Designing a minibinder against a GCN5-related N-acetyltransferase

The target is a GCN5-related N-acetyltransferase from Hyphomicrobiales.

Target sequence: MSIEEGAVIRRLSVEDVDVFRRIRLEALSYEPLSFASVFDDWVHLSDREWRQHLDQAVFVAFLSGQPVGMMGLRFARARKMAHRATLVSVYVRKGERGRGIAADLLHEVAEHARDHGVLQLELAVNAENSAAIRFYQRHSFVEVGRIPNGFLGHGAENDELIMVLRLK

Starting binder sequence: QDYSRQYFIDIIVFAFLQRYQALPPSDKNEEAWDKERFRRADALYPELEKMSDEELLKLAKEAEAELEAMKAAAAAAQ

Computed backbone of the complex, before any changes:
Amino acid sequence: MSIEEGAVIRRLSVEDVDVFRRIRLEALSYEPLSFASVFDDWVHLSDREWRQHLDQAVFVAFLSGQPVGMMGLRFARARKMAHRATLVSVYVRKGERGRGIAADLLHEVAEHARDHGVLQLELAVNAENSAAIRFYQRHSFVEVGRIPNGFLGHGAENDELIMVLRLK
Amino acid sequence: QDYSRQYFIDIIVFAFLQRYQALPPSDKNEEAWDKERFRRADALYPELEKMSDEELLKLAKEAEAELEAMKAAAAAAQ
């Protein structure tokens, strides 16, 4: 088998706590304004608590064996909303951007969502995160709502954009 | 408690990343700077995996103290 030079993407299992903790803490540390979660609330979680968060479907991109990006999918729990899922924990190392990793992660996550009967992907993003918003728009997400002052960061309040993608 | 060796390794690596992040990056080579700091952090894992539990715990305690000091300093500067 030849080694591909691009990123390898796979879904994490409950045995992948180490990988998940590593990339998740990296994301919260380096892009705190991209997430509602804060590093301090996650850093001291036990292995058992980290494993519980893997109830969500989490996909990780690996480059040369190292986790360099992730994207998670949280299914709606209510039966009347079972066709909806939320993108969470979206992150790619800054130095590895521009290589199509985020797009490849989104493809894998979207396929997984379709396999589970999901017809619509949803997300919330900080309105100041122009790069993320442009990425989602390029992939056919559309803004459907805005929550004024829905995000705290750097001693200020920022709006949250709600964006959706209808899956075919 | 439910903490593994890997939990302590991760804390040590994260403290390293925070120290490295505090250094001013070159505006001209932000992407190269970012790649270099993650490369250095990733290279720590094989070395930390070889350490004894005693040494690892000592380093992890030092790393947690350092992280708390950095957080306090950042809050004071706000």

Every structure and every effect on binding described here comes from computation, not from an experiment.

What does F14V+D42W+Y45H do to the starting binder, our first reference? F14 lies in helix 1, D42 and Y45 in helix 2, and their contacts are unknown because the binder cannot be placed reliably on the target.

Result: A predicted loss. This candidate has no dependable placement either, so contacts cannot explain the decline.

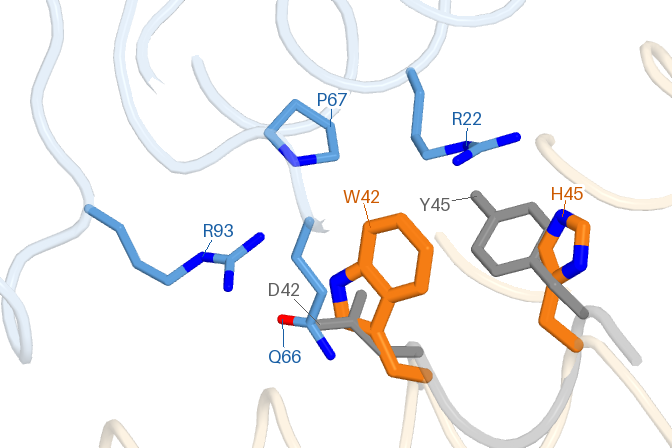
Binder substitutions D42W+Y45H, with old side chains in gray, new ones in orange, and target R22, Q66, P67 and R93 in blue. These views use one predicted model apiece and draw its polar contacts as dashes; the description keeps to bonds found in a majority of the models.

What about D10Y+E31N? It removes an acidic side chain from each of the two helices, again with no earlier contacts to go on.

Result: A predicted gain, and the candidate becomes the reference. The binder now settles into a defined position, with Y10 against target L25 and F39, and N31 grazing target K94 and G95. An aromatic ring plausibly suits that nonpolar patch better than aspartate, but either substitution could be responsible.

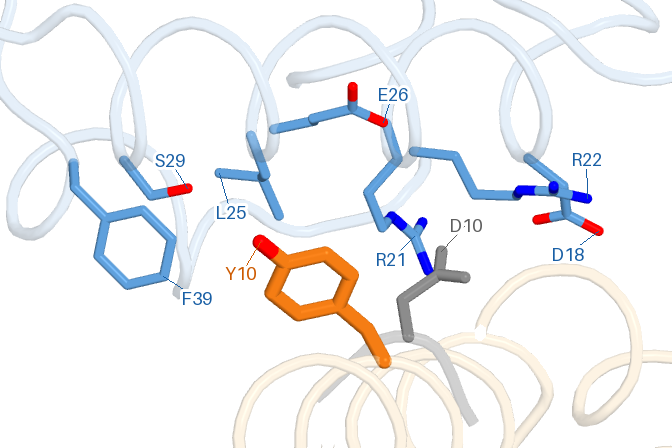
Binder D10Y among target R21, R22, L25 and F39.

How does D2E+Y3L+F38A fare? In the binder's opening loop, D2 has no lasting partner and Y3 rests on target H44, while F38 in helix 2 lies against target E26, Y30 and R93.

Result: The candidate is predicted to bind far worse and is dropped. It can no longer be placed with confidence. Losing the broad F38 ring is a likely cause, though the loop substitutions may contribute.

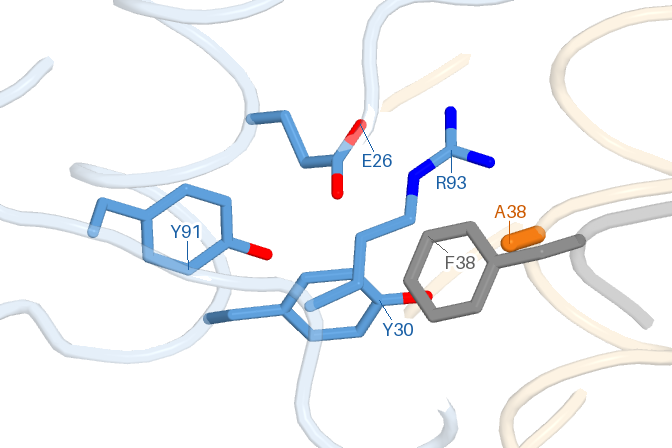
Binder F38A facing target E26, Y30, Y91 and R93.

Does Y3F+F14V make a difference? Binder Y3 meets target H44, and binder F14 covers target S29 and F39.

Result: Predicted binding is about level, so the reference stays. Both new side chains keep the old partners. Elsewhere, binder L17 and Q18 let go of target Y30, while binder Y10, I11 and Q18 gain contacts with target R22, F39 and S29, respectively. These shifts may cancel out.

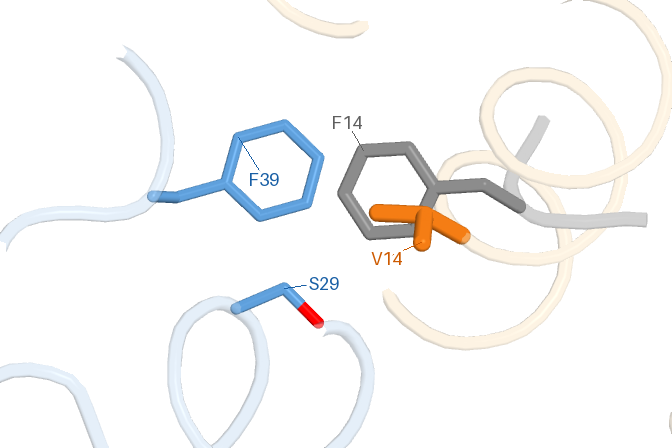
Binder F14V beside target S29 and F39.

What happens with Y10G+K35R? Binder Y10 leans on target L25 and F39, and K35 in helix 2 touches target G95, close to the like charge of target R99.

Result: The pair is predicted to be harmless but no better, and is not kept. G10 makes no steady contact, while R35 and binder D34 hydrogen-bond to the backbone of target G95, and binder Y7 to target H44. The new bonds may offset the missing ring, or the ring may matter little here.

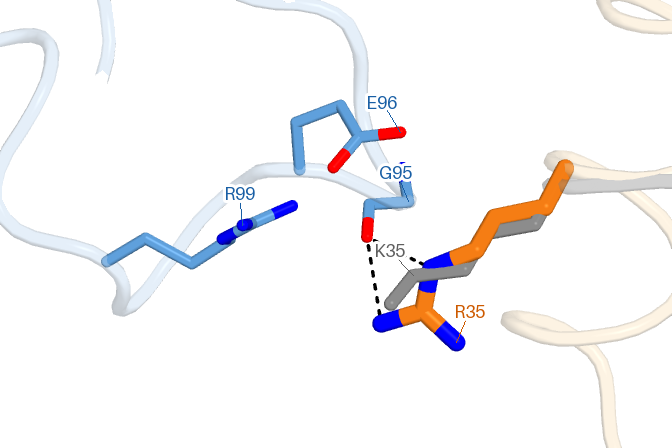
Binder K35R near target G95, E96 and R99.

What does F14H do on its own? The binder's phenylalanine sits against target S29 and F39.

Result: A large predicted gain makes this the new reference. H14 keeps both neighbors and adds a hydrogen bond to S29. Histidine probably suits this mixed surface by offering a flat ring to the phenylalanine and a polar nitrogen to the serine. Farther along the helix, binder Q6 now hydrogen-bonds to target R21, and binder Y10 trades target F39 for R21.

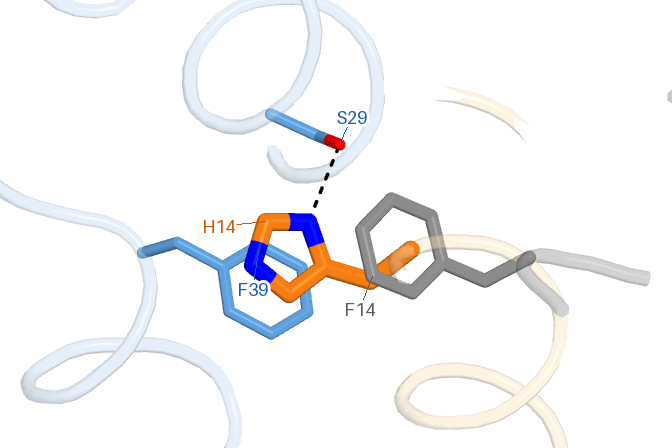
Binder F14H beside target S29 and F39.

How does the binder respond to Q21K? This helix 1 glutamine rests against target Y30.

Result: Essentially no predicted change, and the reference stands. K21 retains the contact and hydrogen-bonds to the Y30 backbone. Such a bond may do little more than replace one with water.

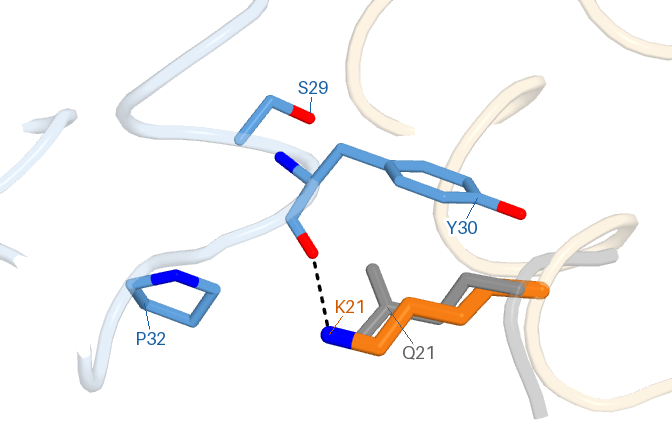
Binder Q21K with target S29, Y30 and P32.

And K35R by itself? In the current reference, binder K35 touches target G95 and E96 and remains near target R99.

Result: This substitution is predicted to be neutral and is set aside. R35 adds a hydrogen bond to the target G95 backbone, while binder Y3 leaves target H44. Arginine keeps the positive charge, so the chemical change is modest.

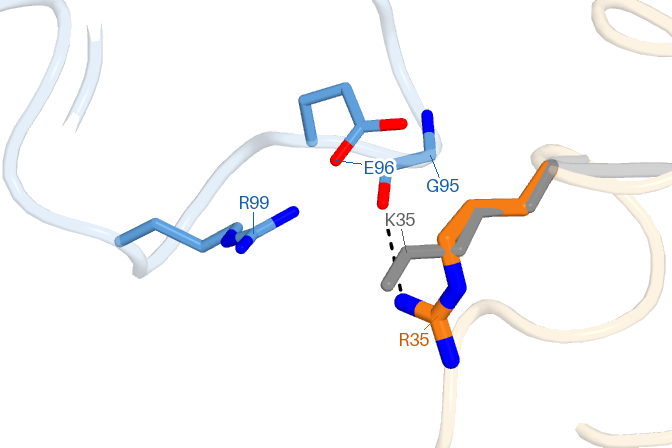
Binder K35R alongside target G95, E96 and R99.

What follows from Y45E? The tyrosine, in binder helix 2, lies against the positively charged target R22.

Result: The candidate is expected to be a much weaker binder. E45 does form a salt bridge with R22, but binder Q6 and L17 lose their packing against target R21 and Y30. A broad ring laid against the arginine seems to be worth more here than an opposite charge, which is costly to pull out of water.

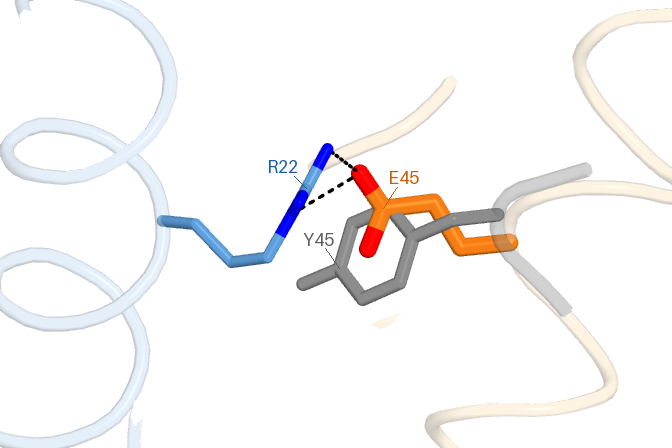
Binder Y45E next to target R22.

Where does Y3F+I11Y+F38I lead? Binder Y3 contacts target H44, I11 in helix 1 just brushes target F39, and F38 spans target E26, Y30 and R93.

Result: A large predicted loss. Y11 makes fuller contact with F39, but F3 hardly reaches H44 and I38 loses E26. Binder Q21, K35 and D42 also shed contacts. As with alanine earlier, the missing ring at position 38 is a suspect, although neither candidate isolates it.

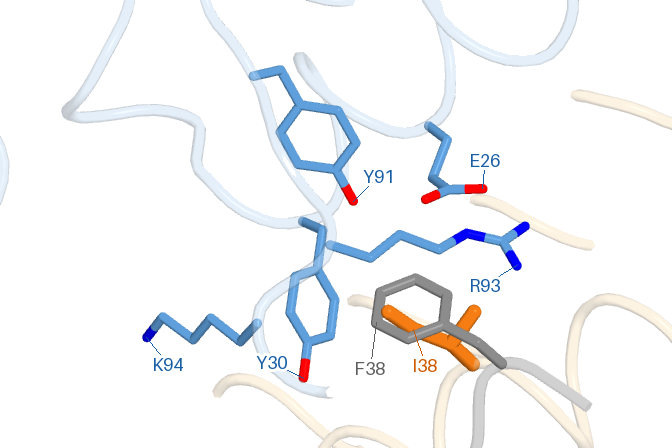
Binder F38I among target E26, Y30, Y91, R93 and K94.

What is the effect of H14L? The binder's histidine touches target F39 and S29 and hydrogen-bonds to the latter.

Result: Leucine is predicted to be very harmful. The binder no longer has a reliable position on the target. Leucine offers neither a ring nor a hydrogen bond, which may be why, though valine also lacks both and kept its contacts in an earlier candidate, so shape may matter too.

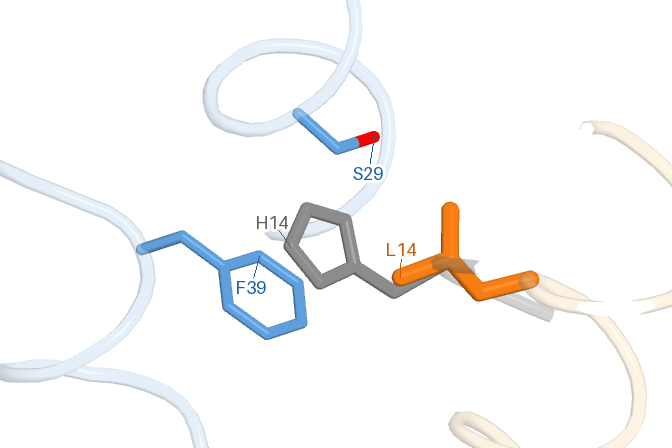
Binder H14L beside target S29 and F39.

How does helix 1 take Y10L+Q18S+Q21M? Binder Y10 lies across target R21, R22 and L25, Q18 hydrogen-bonds to the side chain and backbone of target S29, and Q21 meets target Y30.

Result: This candidate is predicted to bind worse. L10 loses R22, and the short S18 only skims S29. M21 adds target P32, and binder I11 and L17 gain packing, but that apparently cannot make up for the lost contacts, perhaps especially the Q18 hydrogen bonds.

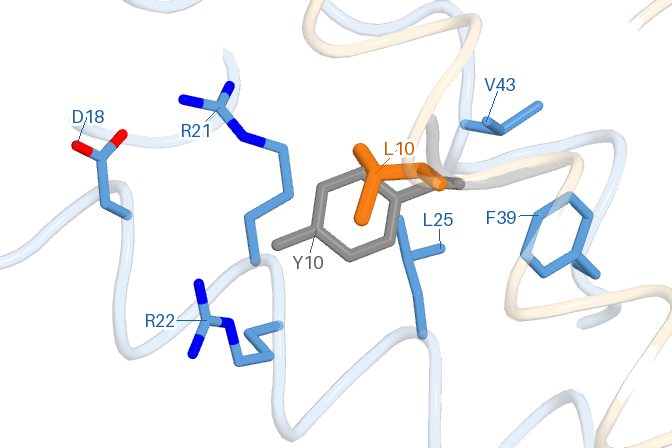
Binder Y10L among target R21, R22, L25 and F39.

What comes of Y7S+N31L+D42S? Binder Y7, in helix 1, rests on target V43 and H44, and N31 grazes target K94, G95 and R97. Binder D42 touches target Q66 and forms a salt bridge with target R93, despite the like-charged target E26 nearby.

Result: Much weaker binding is expected. S7 hydrogen-bonds to the V43 backbone and L31 settles against G95, but the tyrosine's packing and the salt bridge are gone, and binder Q6 releases target R21. Any of these losses could contribute.

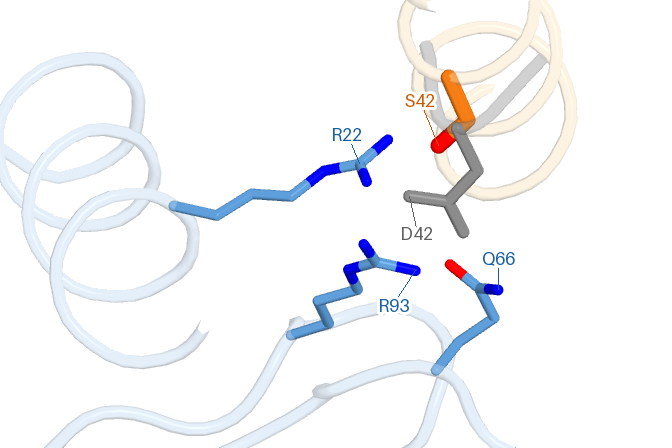
Binder D42S facing target R22, Q66 and R93.

What does Q21K+S26P+K35R bring? Binder Q21 touches target Y30, K35 touches target G95 and E96, and S26, in the loop between the helices, has no steady target partner.

Result: The combination is predicted to be helpful and becomes the reference. K21 hydrogen-bonds to the backbone of target Y30, and both R35 and binder D34 to that of target G95, while binder Y3 leaves target H44. P26 makes no steady contact but may stiffen the loop. Since Q21K and K35R are each neutral alone, the gain could come from the proline or from small effects adding up.

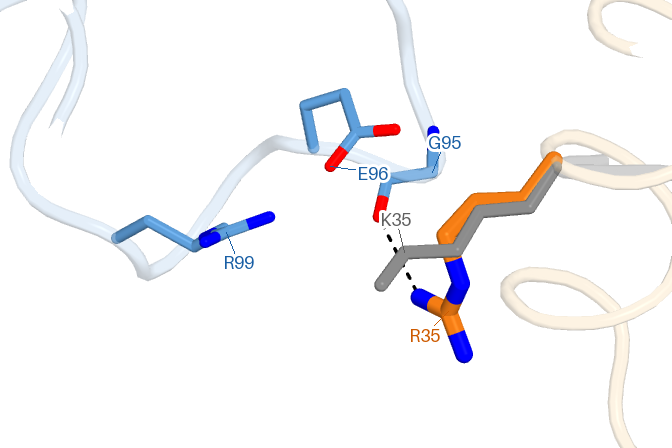
Binder K35R with target G95, E96 and R99.

How does H14F+N31K compare? Binder H14 sits against target S29 and F39, hydrogen-bonded to the serine, and binder N31 now rests on target G95.

Result: The predicted loss is large, and the reference is unchanged. F14 keeps both neighbors without the hydrogen bond, K31 adds a bond to the backbone of target R97, and binder Q6 loses its packing against target R21. Undoing F14H probably explains much of the drop, though N31K may share in it.

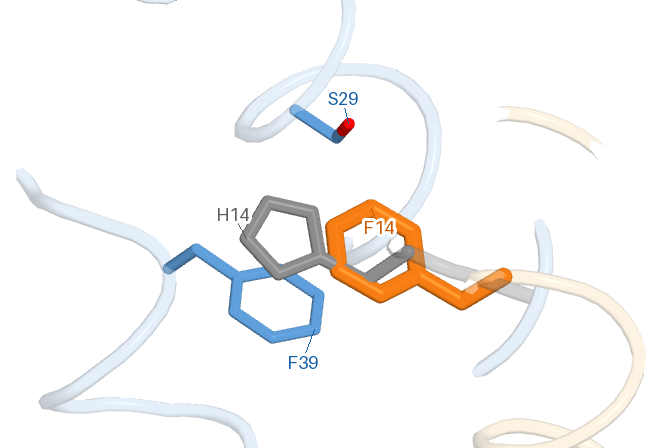
Binder H14F beside target S29 and F39.

The best design overall carries D10Y+F14H+Q21K+S26P+E31N+K35R. It has a confidently modelled interface and is predicted to bind far better than the start.

Final binder sequence: QDYSRQYFIYIIVHAFLQRYKALPPPDKNENAWDRERFRRADALYPELEKMSDEELLKLAKEAEAELEAMKAAAAAAQ

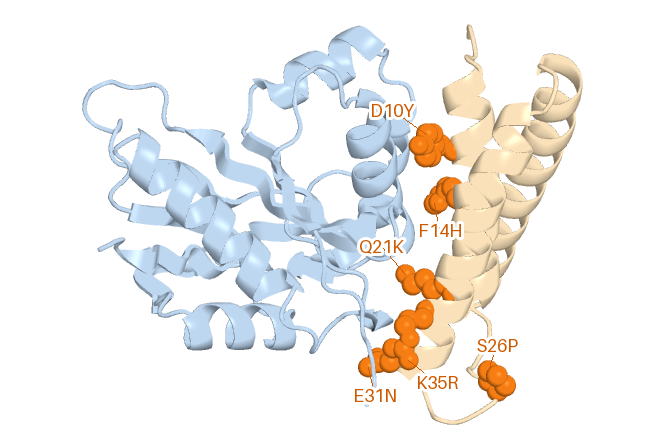
The whole final complex, with the target in pale blue, the binder in pale orange, and side chains that differ from the start as orange spheres.

On binder helix 1, the predictions most clearly favor histidine at position 14, where it both meets target F39 and hydrogen-bonds to target S29. Around it, the favored design has a glutamine at 18 long enough to bond to target S29, a tyrosine at 7 over target V43 and H44, and a glutamine at 6 bonded to target R21. Binder Y10 covers target R21, R22 and L25, though one earlier candidate tolerates glycine there.

On helix 2, the predictions favor tyrosine at 45 against target R22. Combined substitutions also suggest keeping a ring at 38 against target E26, Y30 and R93, and an acid at 42, which in the final model pairs with target R22 and R93. Long hydrogen-bond donors at binder positions 21 and 35 reach the target backbone at Y30 and G95, with a predicted benefit seen only together and alongside proline at 26.

The predictions argue against purely nonpolar side chains at binder position 14, against trading Y45 for glutamate and, less certainly, against shrinking Y7, Q18, F38 or D42. They tend to favor polar bonds that are added while the existing ring contacts are kept.